Scientist: The target is a DUF4926 domain-containing protein from Cyanobacteriota.

Target sequence: MDIGDLVRLRQPFSPEPNSERTYSYGIIAGIVWSEDASPPSSPAEIVLYLYDLDTQQIYVDSAGLQAIYAFRPDELELL

Starting antibody Fv, numbered sequentially along each chain: VH: QVQLQESGPGLVKPSETLSLTCTVSGFSISNKFWHWVRQAPGKGLEWLGVIWYTGVANYNTPFTSRLTISVDTSKNQFSLKLSSVTAADTAVYYCARMESMALHHWGQGTLVTVSS VL: EIVLTQSPDFQSVTPKEKVTITCRASQSVGFFLHWYQQKPDQSPKLLIKHISQSVSGIPSRFSGSGSGTDFTLTINSLEAEDAATYYCQQTMQVPRTFGQGTKLEIK

The two are predicted to dock like this:
């Protein structure tokens, strides 16, 4: 599991509360490890860009930014 | 070890279709993005397109009307067809595998010359 | 489409010296900026991924830096074998565009 890897979200995620647009894939932007382990045995959170597999584009919010979102590892499926 | 190998005719007549195949060995084609990149003699790299292993493809804008990329998972291959070629399509054609959003593995390239 | 502009187009360089090559993007590419080396009659080879991340088998004299739209490839102590053409590439968007290339020759 590395920065830039494609992952599947187990449930579709909506980045905008007033939109029906959802995303089922993400690109790993960061990994947050538990402070209680050295080396950590599992991540606490995985930070994603949202990814549209059909257009192969990263989600861009209304401000023009590639917003990132945090997920627990159990919400994701590695490919 | 992962190997990519381009194959196809090295000489194509103008107005005909250029057809190339990339054979992937040592690694499964599944769950990866597969790319075509070309380079005209003495020029820089030009990205042509990408295909997800299930068949979803996206192409560089100038090629949307002439370029088809396809995948055959049973043969561990993906292919390129470029129709209505001209001398401007003379180039070395590379296939490549994307890993972590970067092109980590490249074929050796094959020169295709468009000439009458 | 994101346009990448490299500078310089061409540079004649002396062994042992530090060399820098720049890549400027027309809009933000996040960290999806990569560098490739291409020697004559060879396929491109990935040198640096994600702005500054090292790639296995690449000499440590190669490093990358930058953010947003401005990026730099650095060769800290040039060797004769580093004579090649260098390309930046962005993978933030389709189409996945390359810079025009920077050719280094030994002086």
């Amino acid at each position: 599991m590395d920065i830039g890897d494609l992952v599947r979200l187990r449930q579709p995620f909506s980045p905008e509360p007033n939109s029906e647009r959802t995303y089922s894939y993400g690109i790993i932007a960061g990994i947050v490890w538990s402070e209680d382990a050295s080396p950590p045995s599992s991540p606490a959170e995985i930070v994603l860009y949202l990814y549209d597999l059909d257009t192969q584009q990263i989600y861009v919010d209304s401000a023009g930014l590639q917003a990132i979102y945090a997920f627990r590892p159990d919400e994701l499926e590695l490919l | 070890q992962v190997q990519l190998q381009e194959s196809g005719p090295g000489l194509v007549k103008p107005s005909e279709t250029l057809s190339l195949t990339c054979t992937v060995s040592g690694f499964s084609i599944s769950n990866k993005f597969w790319h075509w990149v070309r380079q005209a003699p003495g020029k820089g790299l030009e990205w042509l397109g990408v295909i997800w292993y299930t068949g979803v493809a996206n192409y560089n804008t100038p090629f949307t009307s002439r370029l088809t990329i396809s995948v055959d998972t049973s043969k561990n291959q993906f292919s390129l067809k470029l129709s209505s070629v001209t001398a401007a399509d003379t180039a070395v054609y590379y296939c490549a595998r994307m890993e972590s959003m970067a092109l980590h593995h490249w074929g050796q390239g094959t020169l295709v010359t468009v000439s009458s | 489409e994101i346009v990448l502009t490299q500078s310089p187009d061409f540079q004649s360089v002396t062994p042992k010296e530090k060399v820098t090559i720049t890549c400027r993007a027309s809009q933000s590419v996040g960290f999806f900026l990569h560098w490739y080396q291409q020697k004559p009659d060879q396929s491109p080879k990935l040198l640096i991924k994600h702005i500054s991340q090292s790639v296995s088998g690449i000499p440590s004299r190669f490093s990358g830096s930058g953010s947003g739209t401005d990026f730099t490839l650095t060769i800290n102590s040039l060797e004769a074998e580093d004579a090649a053409t260098y390309y930046c590439q962005q993978t933030m968007q389709v189409p996945r565009t390359f810079g025009q290339g920077t050719k280094l020759e030994i002086k």

Colleague: Every structure and binding effect here is a prediction, and nothing is measured.

Scientist: What happens with VH Trp52 to Phe in CDR-H2, together with VH Ser100 to Val in CDR-H3?

Colleague: The predicted effect is strongly negative, so the starting design remains the incumbent. Trp52 rests against target Leu6 and Leu53, while Ser100 meets target Gly4 and hydrogen-bonds to Asp5. The mutant cannot be placed reliably on the target. A smaller ring and a missing hydroxyl could each hurt, but their effects aren't separated.

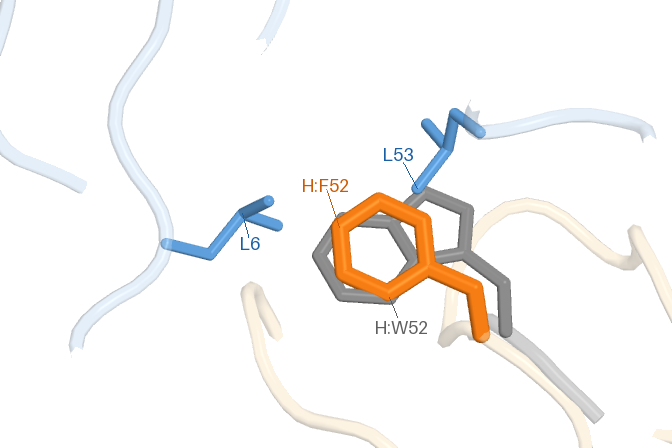
VH Trp52 to Phe, with the old side chain gray, the new one orange, and target Leu6 and Leu53 blue. Throughout, dashed lines are the polar contacts of just the one model drawn; the description keeps to bonds found in a majority of the models.

Scientist: And VH Met101 to Ala, in CDR-H3?

Colleague: The modelled interaction gets much weaker, and methionine stays. Its long, flexible side chain lies against target Gly4 and Ile27, and with alanine no dependable binding arrangement emerges. A methyl group is probably too short to cover that nonpolar patch.

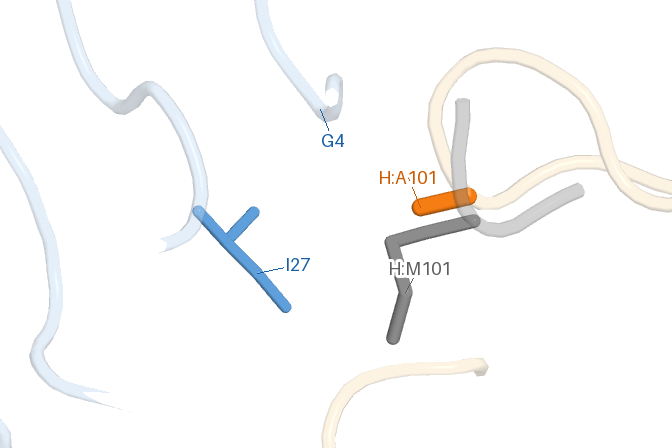
VH Met101 to Ala, beside target Gly4 and Ile27.

Scientist: What about VL Gly30 to Ala, in CDR-L1?

Colleague: The predicted effect is positive, and this mutant becomes the incumbent. Glycine has no consistent contact, whereas alanine just grazes target Tyr49. That touch may help, and alanine may also steady the loop by restricting its backbone.

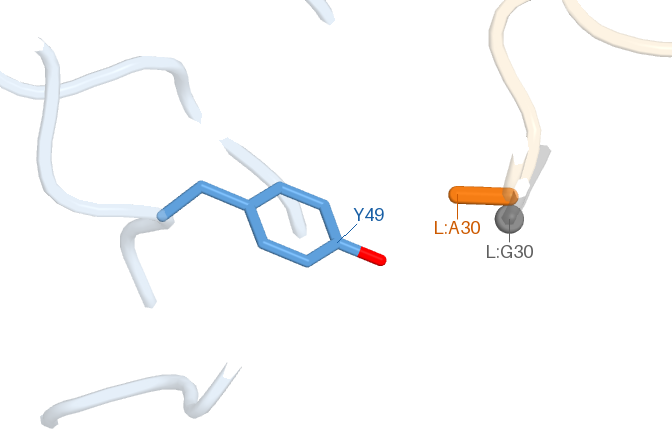
VL Gly30 to Ala, near target Tyr49.

Scientist: How does VL Gln53 to Glu, in CDR-L2, fare?

Colleague: The modelled interaction gets stronger, so Glu53 joins Ala30 in the incumbent. Glutamine brushes target Ile3, while glutamate makes no lasting contact. Elsewhere, VL Phe31 gains packing against target Gly4. The effect may be indirect, since the swapped residue's own contacts don't explain it.

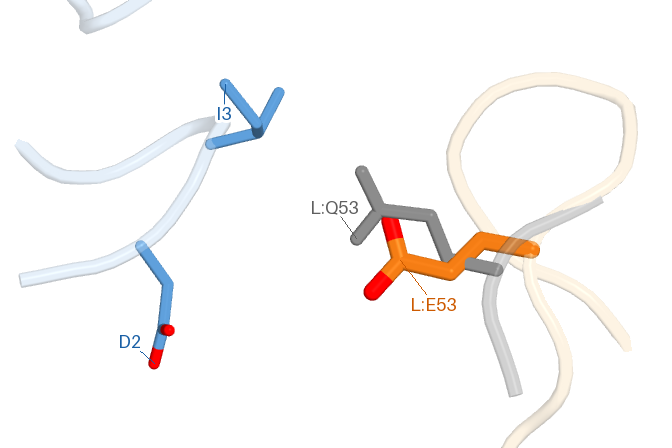
VL Gln53 to Glu, with target Asp2 and Ile3.

Scientist: Suppose we take VL Phe31 to Lys, in CDR-L1.

Colleague: That has a negative predicted effect and isn't kept. The ring covers target Ile3, Gly4, Ala29 and Tyr49, but lysine only skims Ile3 and Ala29, although VH Met101 picks up target Gly4. A charged tip probably suits this largely nonpolar surface poorly.

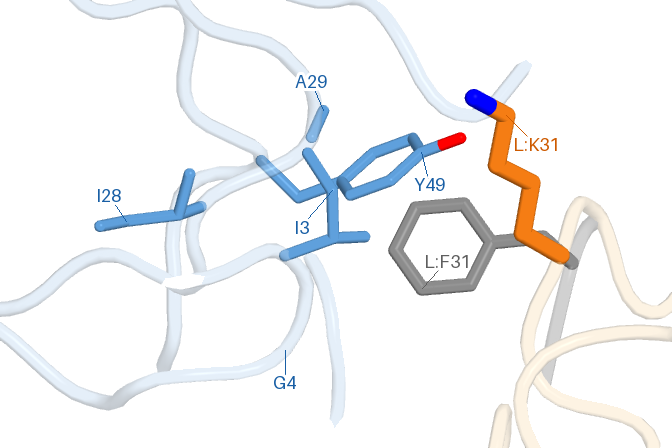
VL Phe31 to Lys, among target Ile3, Gly4, Ala29 and Tyr49.

Scientist: What comes of pairing VH Glu99 to Asp in CDR-H3 with VL Arg96 to Gln in CDR-L3?

Colleague: Together they make the modelled interaction stronger, and both enter the incumbent. Neither acid at VH 99 holds a steady contact. Arg96 hydrogen-bonds to target Tyr51 and the Gln56 backbone, and glutamine gives up those bonds. VH Asn58 shifts its packing from target Thr55 to Gln56, and VL Ala30 gains target Gln66. Meanwhile, VH Val50 loosens from target Gln56, and VL Phe31 from target Gly4. This mixed exchange doesn't clearly explain the gain, and neither swap can take the credit alone.

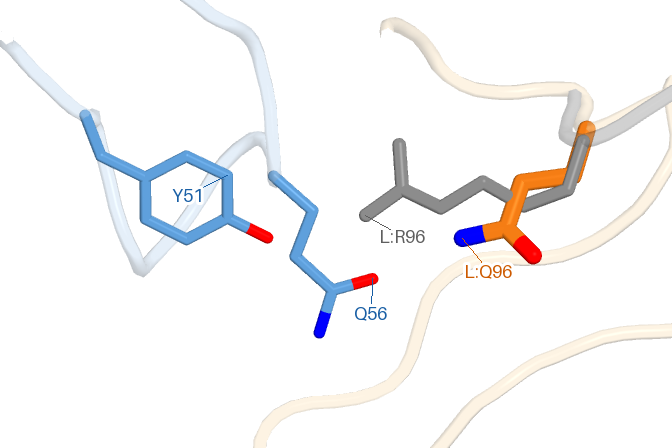
VL Arg96 to Gln, beside target Tyr51 and Gln56.

Scientist: What does VH Asn58 to Tyr do in CDR-H2?

Colleague: Its predicted effect is negative, so asparagine stays. Asn58 hydrogen-bonds to the target's Asp54 backbone and to Gln56, which it also packs against. Tyrosine makes only glancing contact with target Thr55 and Gln56, and VL Ala30 loses target Gln66. The compact amide seems to fit polar partners that the bulky ring cannot engage.

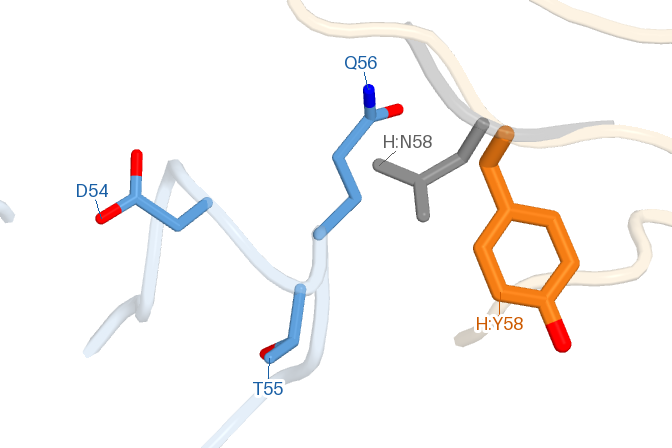
VH Asn58 to Tyr, with target Asp54, Thr55 and Gln56.

Scientist: And VL Phe31 to Lys again, on the present incumbent?

Colleague: The modelled interaction gets weaker here too, and the swap is dropped. Packing against target Ile3, Ala29 and Tyr49 dwindles to light touches. In the same loop, VL Ser28 loses its backbone hydrogen bond to target Gln66, and VL Ala30 loses target Tyr49 and Gln66. New contacts from VH Trp52, Val56 and Met101 apparently don't compensate.

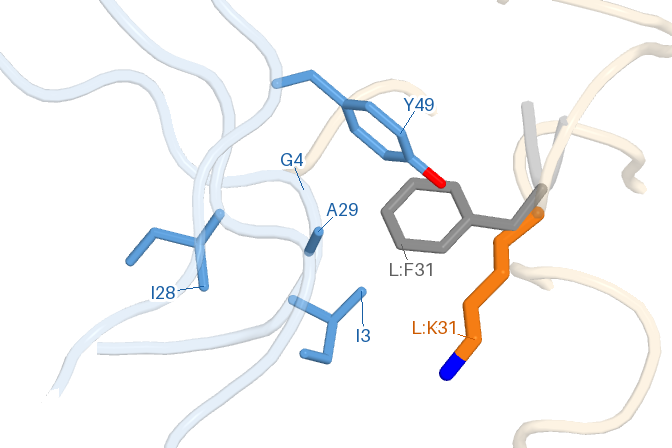
VL Phe31 to Lys, near target Ile3, Ala29 and Tyr49.

Scientist: How about VL Phe31 to Ile?

Colleague: The predicted effect is about neutral, and the incumbent keeps phenylalanine. Isoleucine holds on to target Tyr49 but no longer packs against Ile3 or Ala29. Set beside lysine, this suggests that nonpolar contact with Tyr49 matters more than having a ring.

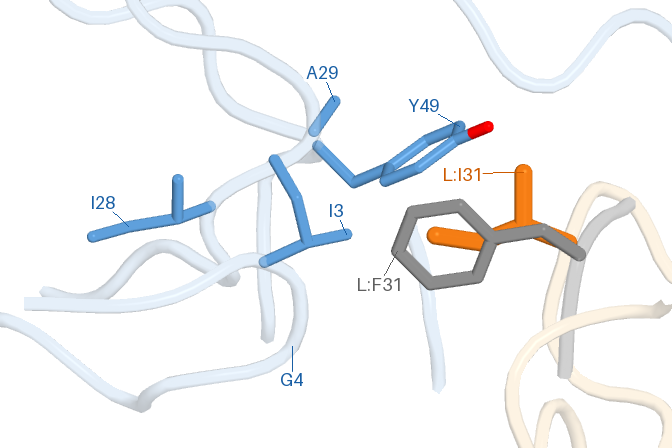
VL Phe31 to Ile, with target Ile3, Ala29 and Tyr49.

Scientist: What follows from VH Val50 to Glu, in CDR-H2?

Colleague: A large negative predicted effect, so valine remains. Valine only grazes target Gln56, while glutamate packs against it. VH Trp52 gains target Leu79, and the VH Val56 backbone bonds to Gln56. However, VH Phe33 loses target Leu6, and target Gln66 loses its VL Ser28 backbone bond and VL Ala30 packing. Crowding a charge into the interface may be costly and may displace other contacts.

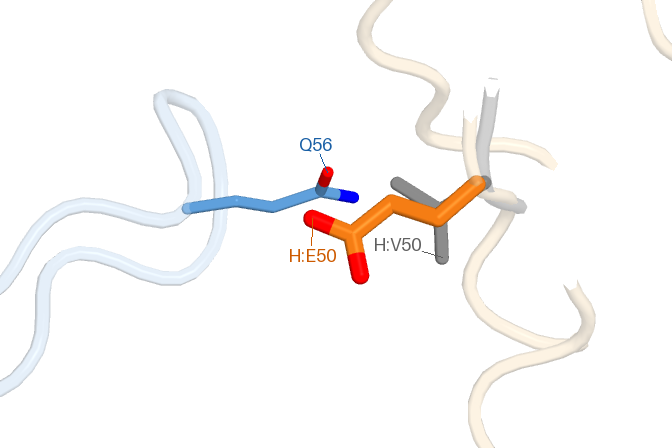
VH Val50 to Glu, beside target Gln56.

Scientist: Back in CDR-L2, what about VL Glu53 to Ile?

Colleague: The modelled interaction is essentially unchanged, and Glu53 is retained. Isoleucine turns a faint touch on target Ile3 into packing, while VL His50 moves from Ile3 to target Gly4 and VH Met101 gains target Tyr51. Since isoleucine does about as well, a negative charge seems unnecessary here.

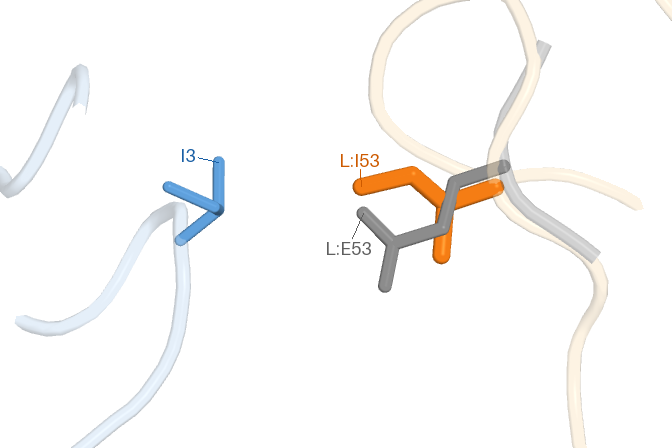
VL Glu53 to Ile, next to target Ile3.

Scientist: What if VH Phe33 to Ser, in CDR-H1, comes with VH Val50 to Ile?

Colleague: The modelled interaction becomes far weaker, and neither is kept. Phe33 nestles among target Leu6, Tyr51, Leu53 and Gln56, and serine holds none of them. Ile50 sits more closely against Gln56 than valine does. VH Trp52 gains target Tyr51 and Gln56, and VH Met101 gains Tyr51, but VH Asn58 loses its hydrogen bond to Gln56. Removing the ring is the likelier cause, though the pairing leaves that unproven.

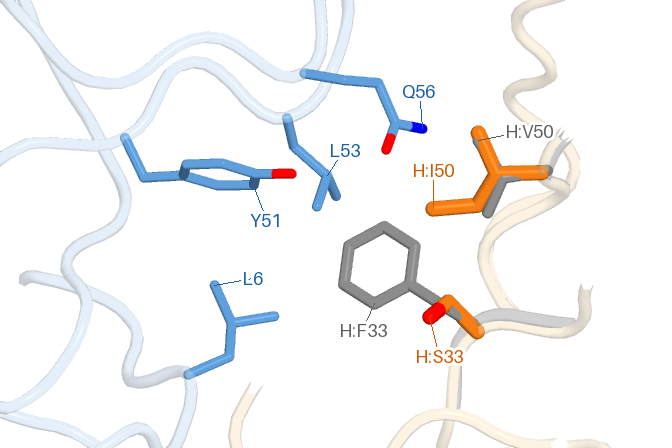
VH Phe33 to Ser and VH Val50 to Ile, with target Leu6, Tyr51, Leu53 and Gln56.

Scientist: And VH Ser100 to Tyr?

Colleague: There is no appreciable predicted effect, so serine stays. Tyrosine gives up the hydrogen bond to target Asp5 and lies against Asp2, Gly4 and Asp5, while VH Trp52 reaches target Leu79. Broader packing may offset the lost bond.

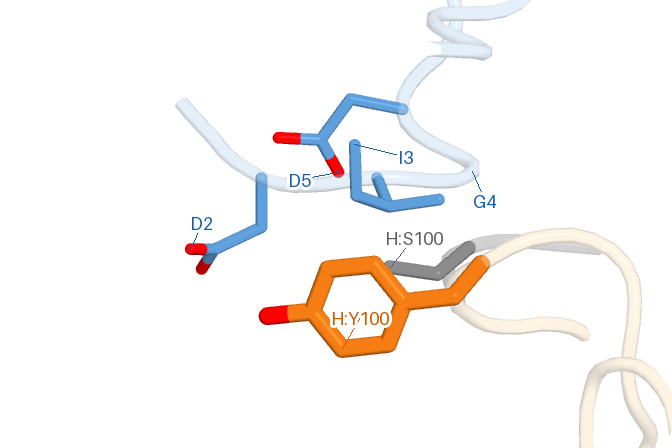
VH Ser100 to Tyr, alongside target Asp2, Gly4 and Asp5.

Scientist: How do VH Trp52 to Ile and, in CDR-L3, VL Met92 to Leu do together?

Colleague: Their predicted effect is sharply negative, and the incumbent stands. Leu92 keeps methionine's contacts with target Ile58 and Gln66, whereas Ile52 keeps target Leu53 but loses Leu6. Despite some new packing elsewhere, VH Asn58 lets go of target Gln56, and VL Ser28 loses its backbone bond to target Gln66. I suspect the loss of tryptophan's broad ring, but neither swap appears alone.

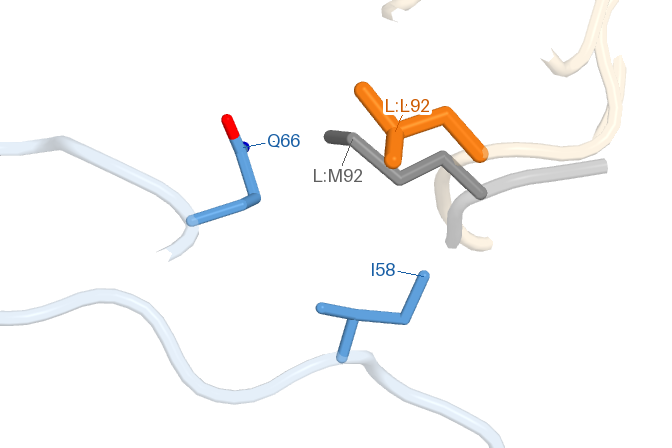
VL Met92 to Leu, with target Ile58 and Gln66.

Scientist: What happens with VL Phe32 to Trp, in CDR-L1?

Colleague: The modelled interaction gets weaker, so phenylalanine is kept. Tryptophan preserves the contacts with target Ile27, Tyr49 and Ile58 and adds Ile3 and Gly4, and VH gains contacts too. But neighbouring VL Phe31 loses target Ala29 and Tyr49. The larger ring may gain its ground at that neighbour's expense.

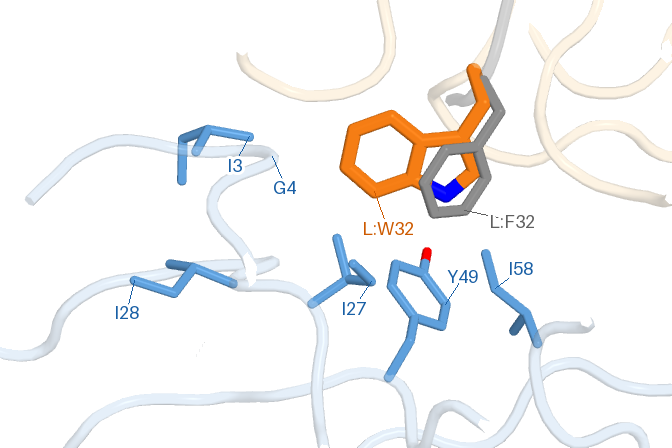
VL Phe32 to Trp, among target Ile3, Gly4, Ile27, Tyr49 and Ile58.

Scientist: Consider VH Phe33 to Val with VL Ala30 to Ser.

Colleague: The predicted effect is strongly negative, and both are discarded. In the incumbent, Phe33 contacts target Leu6, Tyr51, Leu53 and Gln56, and Ala30 contacts target Tyr49 and Gln66. The mutant's placement is too uncertain to read new contacts. The result fits a need for the ring at VH 33, though the serine may contribute.

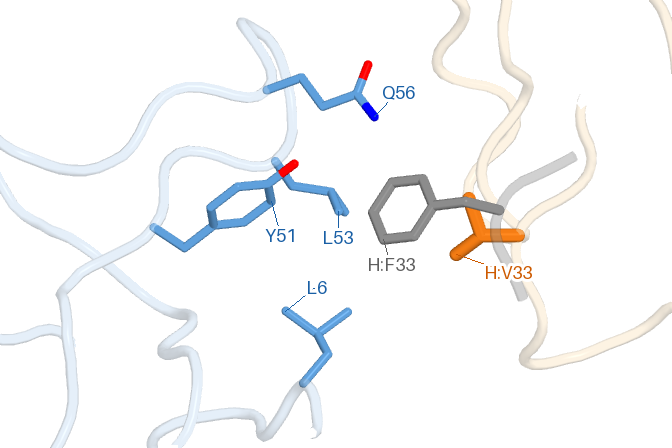
VH Phe33 to Val, with target Leu6, Tyr51, Leu53 and Gln56.

Scientist: What about VL His50 to Ile, in CDR-L2?

Colleague: Modelled binding stays about level, and histidine remains. Its packing against target Ile3 gives way to light touches on Ile3 and Gly4. VH Met101 gains target Tyr51 and VL Phe31 gains target Ile27, which may balance the loss.

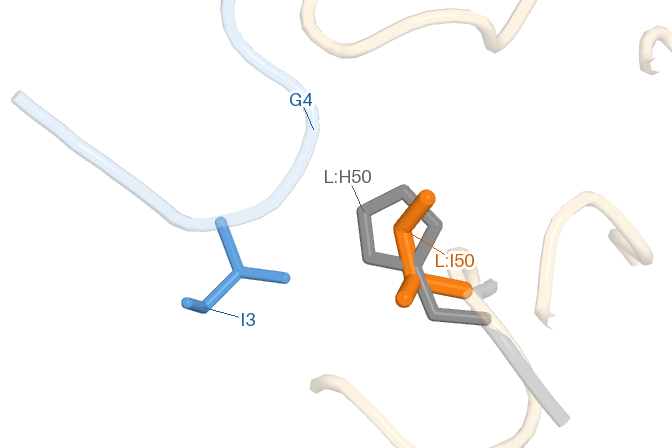
VL His50 to Ile, near target Ile3 and Gly4.

Scientist: And VH Ser100 to Lys combined with VL Phe32 to Asn?

Colleague: The modelled interaction gets much weaker, so neither carries forward. Lysine keeps target Gly4 and replaces serine's hydrogen bond with salt bridges to target Asp2 and Asp5. Asparagine, though, loses phenylalanine's packing on target Ile27 and Tyr49 and scarcely reaches Ile58. The lost nonpolar packing plausibly outweighs the salt bridges and new contacts from VH Val56 and Asn58, but lysine's own effect is unknown.

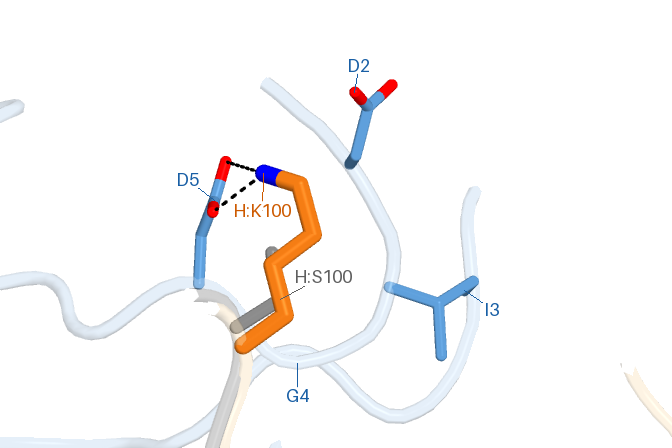
VH Ser100 to Lys, beside target Asp2, Gly4 and Asp5.

Scientist: Which design comes out best overall?

Colleague: The incumbent carrying VH Glu99 to Asp, VL Gly30 to Ala, VL Gln53 to Glu and VL Arg96 to Gln. Its modelled interaction is much stronger than the starting design's, and its interface is predicted with confidence.

Its sequence is: VH: QVQLQESGPGLVKPSETLSLTCTVSGFSISNKFWHWVRQAPGKGLEWLGVIWYTGVANYNTPFTSRLTISVDTSKNQFSLKLSSVTAADTAVYYCARMDSMALHHWGQGTLVTVSS VL: EIVLTQSPDFQSVTPKEKVTITCRASQSVAFFLHWYQQKPDQSPKLLIKHISESVSGIPSRFSGSGSGTDFTLTINSLEAEDAATYYCQQTMQVPQTFGQGTKLEIK

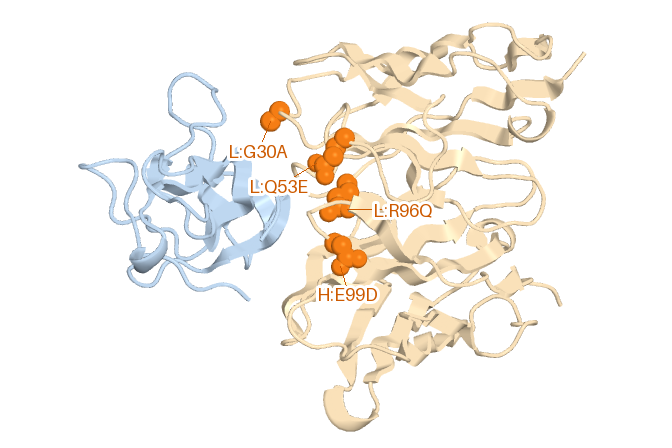
The final complex, with the target pale blue, the binder pale orange, and side chains that differ from the start as orange spheres.

Scientist: So what does this target want from a binder?

Colleague: The predictions favor well-fitted nonpolar side chains bordered by hydrogen bonds. In VH, that means aromatic Phe33 and Trp52 over target Leu6 and Leu53, although the evidence for both comes from paired swaps. It also means a long nonpolar residue like Met101 against target Ile27, and the small amide of Asn58 bonding to target Asp54 and Gln56.

In VL, they favor alanine at 30, phenylalanine or isoleucine at 31, and phenylalanine at 32, all around target Tyr49. VL Ser28 and Met92 engage target Gln66, while VL Val94 meets target Gln56 and Gln57. VH Asp99 and VL Gln96 are favored as a pair, and VH 100, VL 50 and VL 53 each tolerate a quite different side chain.

The predictions argue against shrinking the main nonpolar residues, placing glutamate at VH 50 or lysine at VL 31, and adding bulk at VH 58 or VL 32. Extra contacts alone don't promise stronger modelled binding, especially when neighbouring residues lose theirs.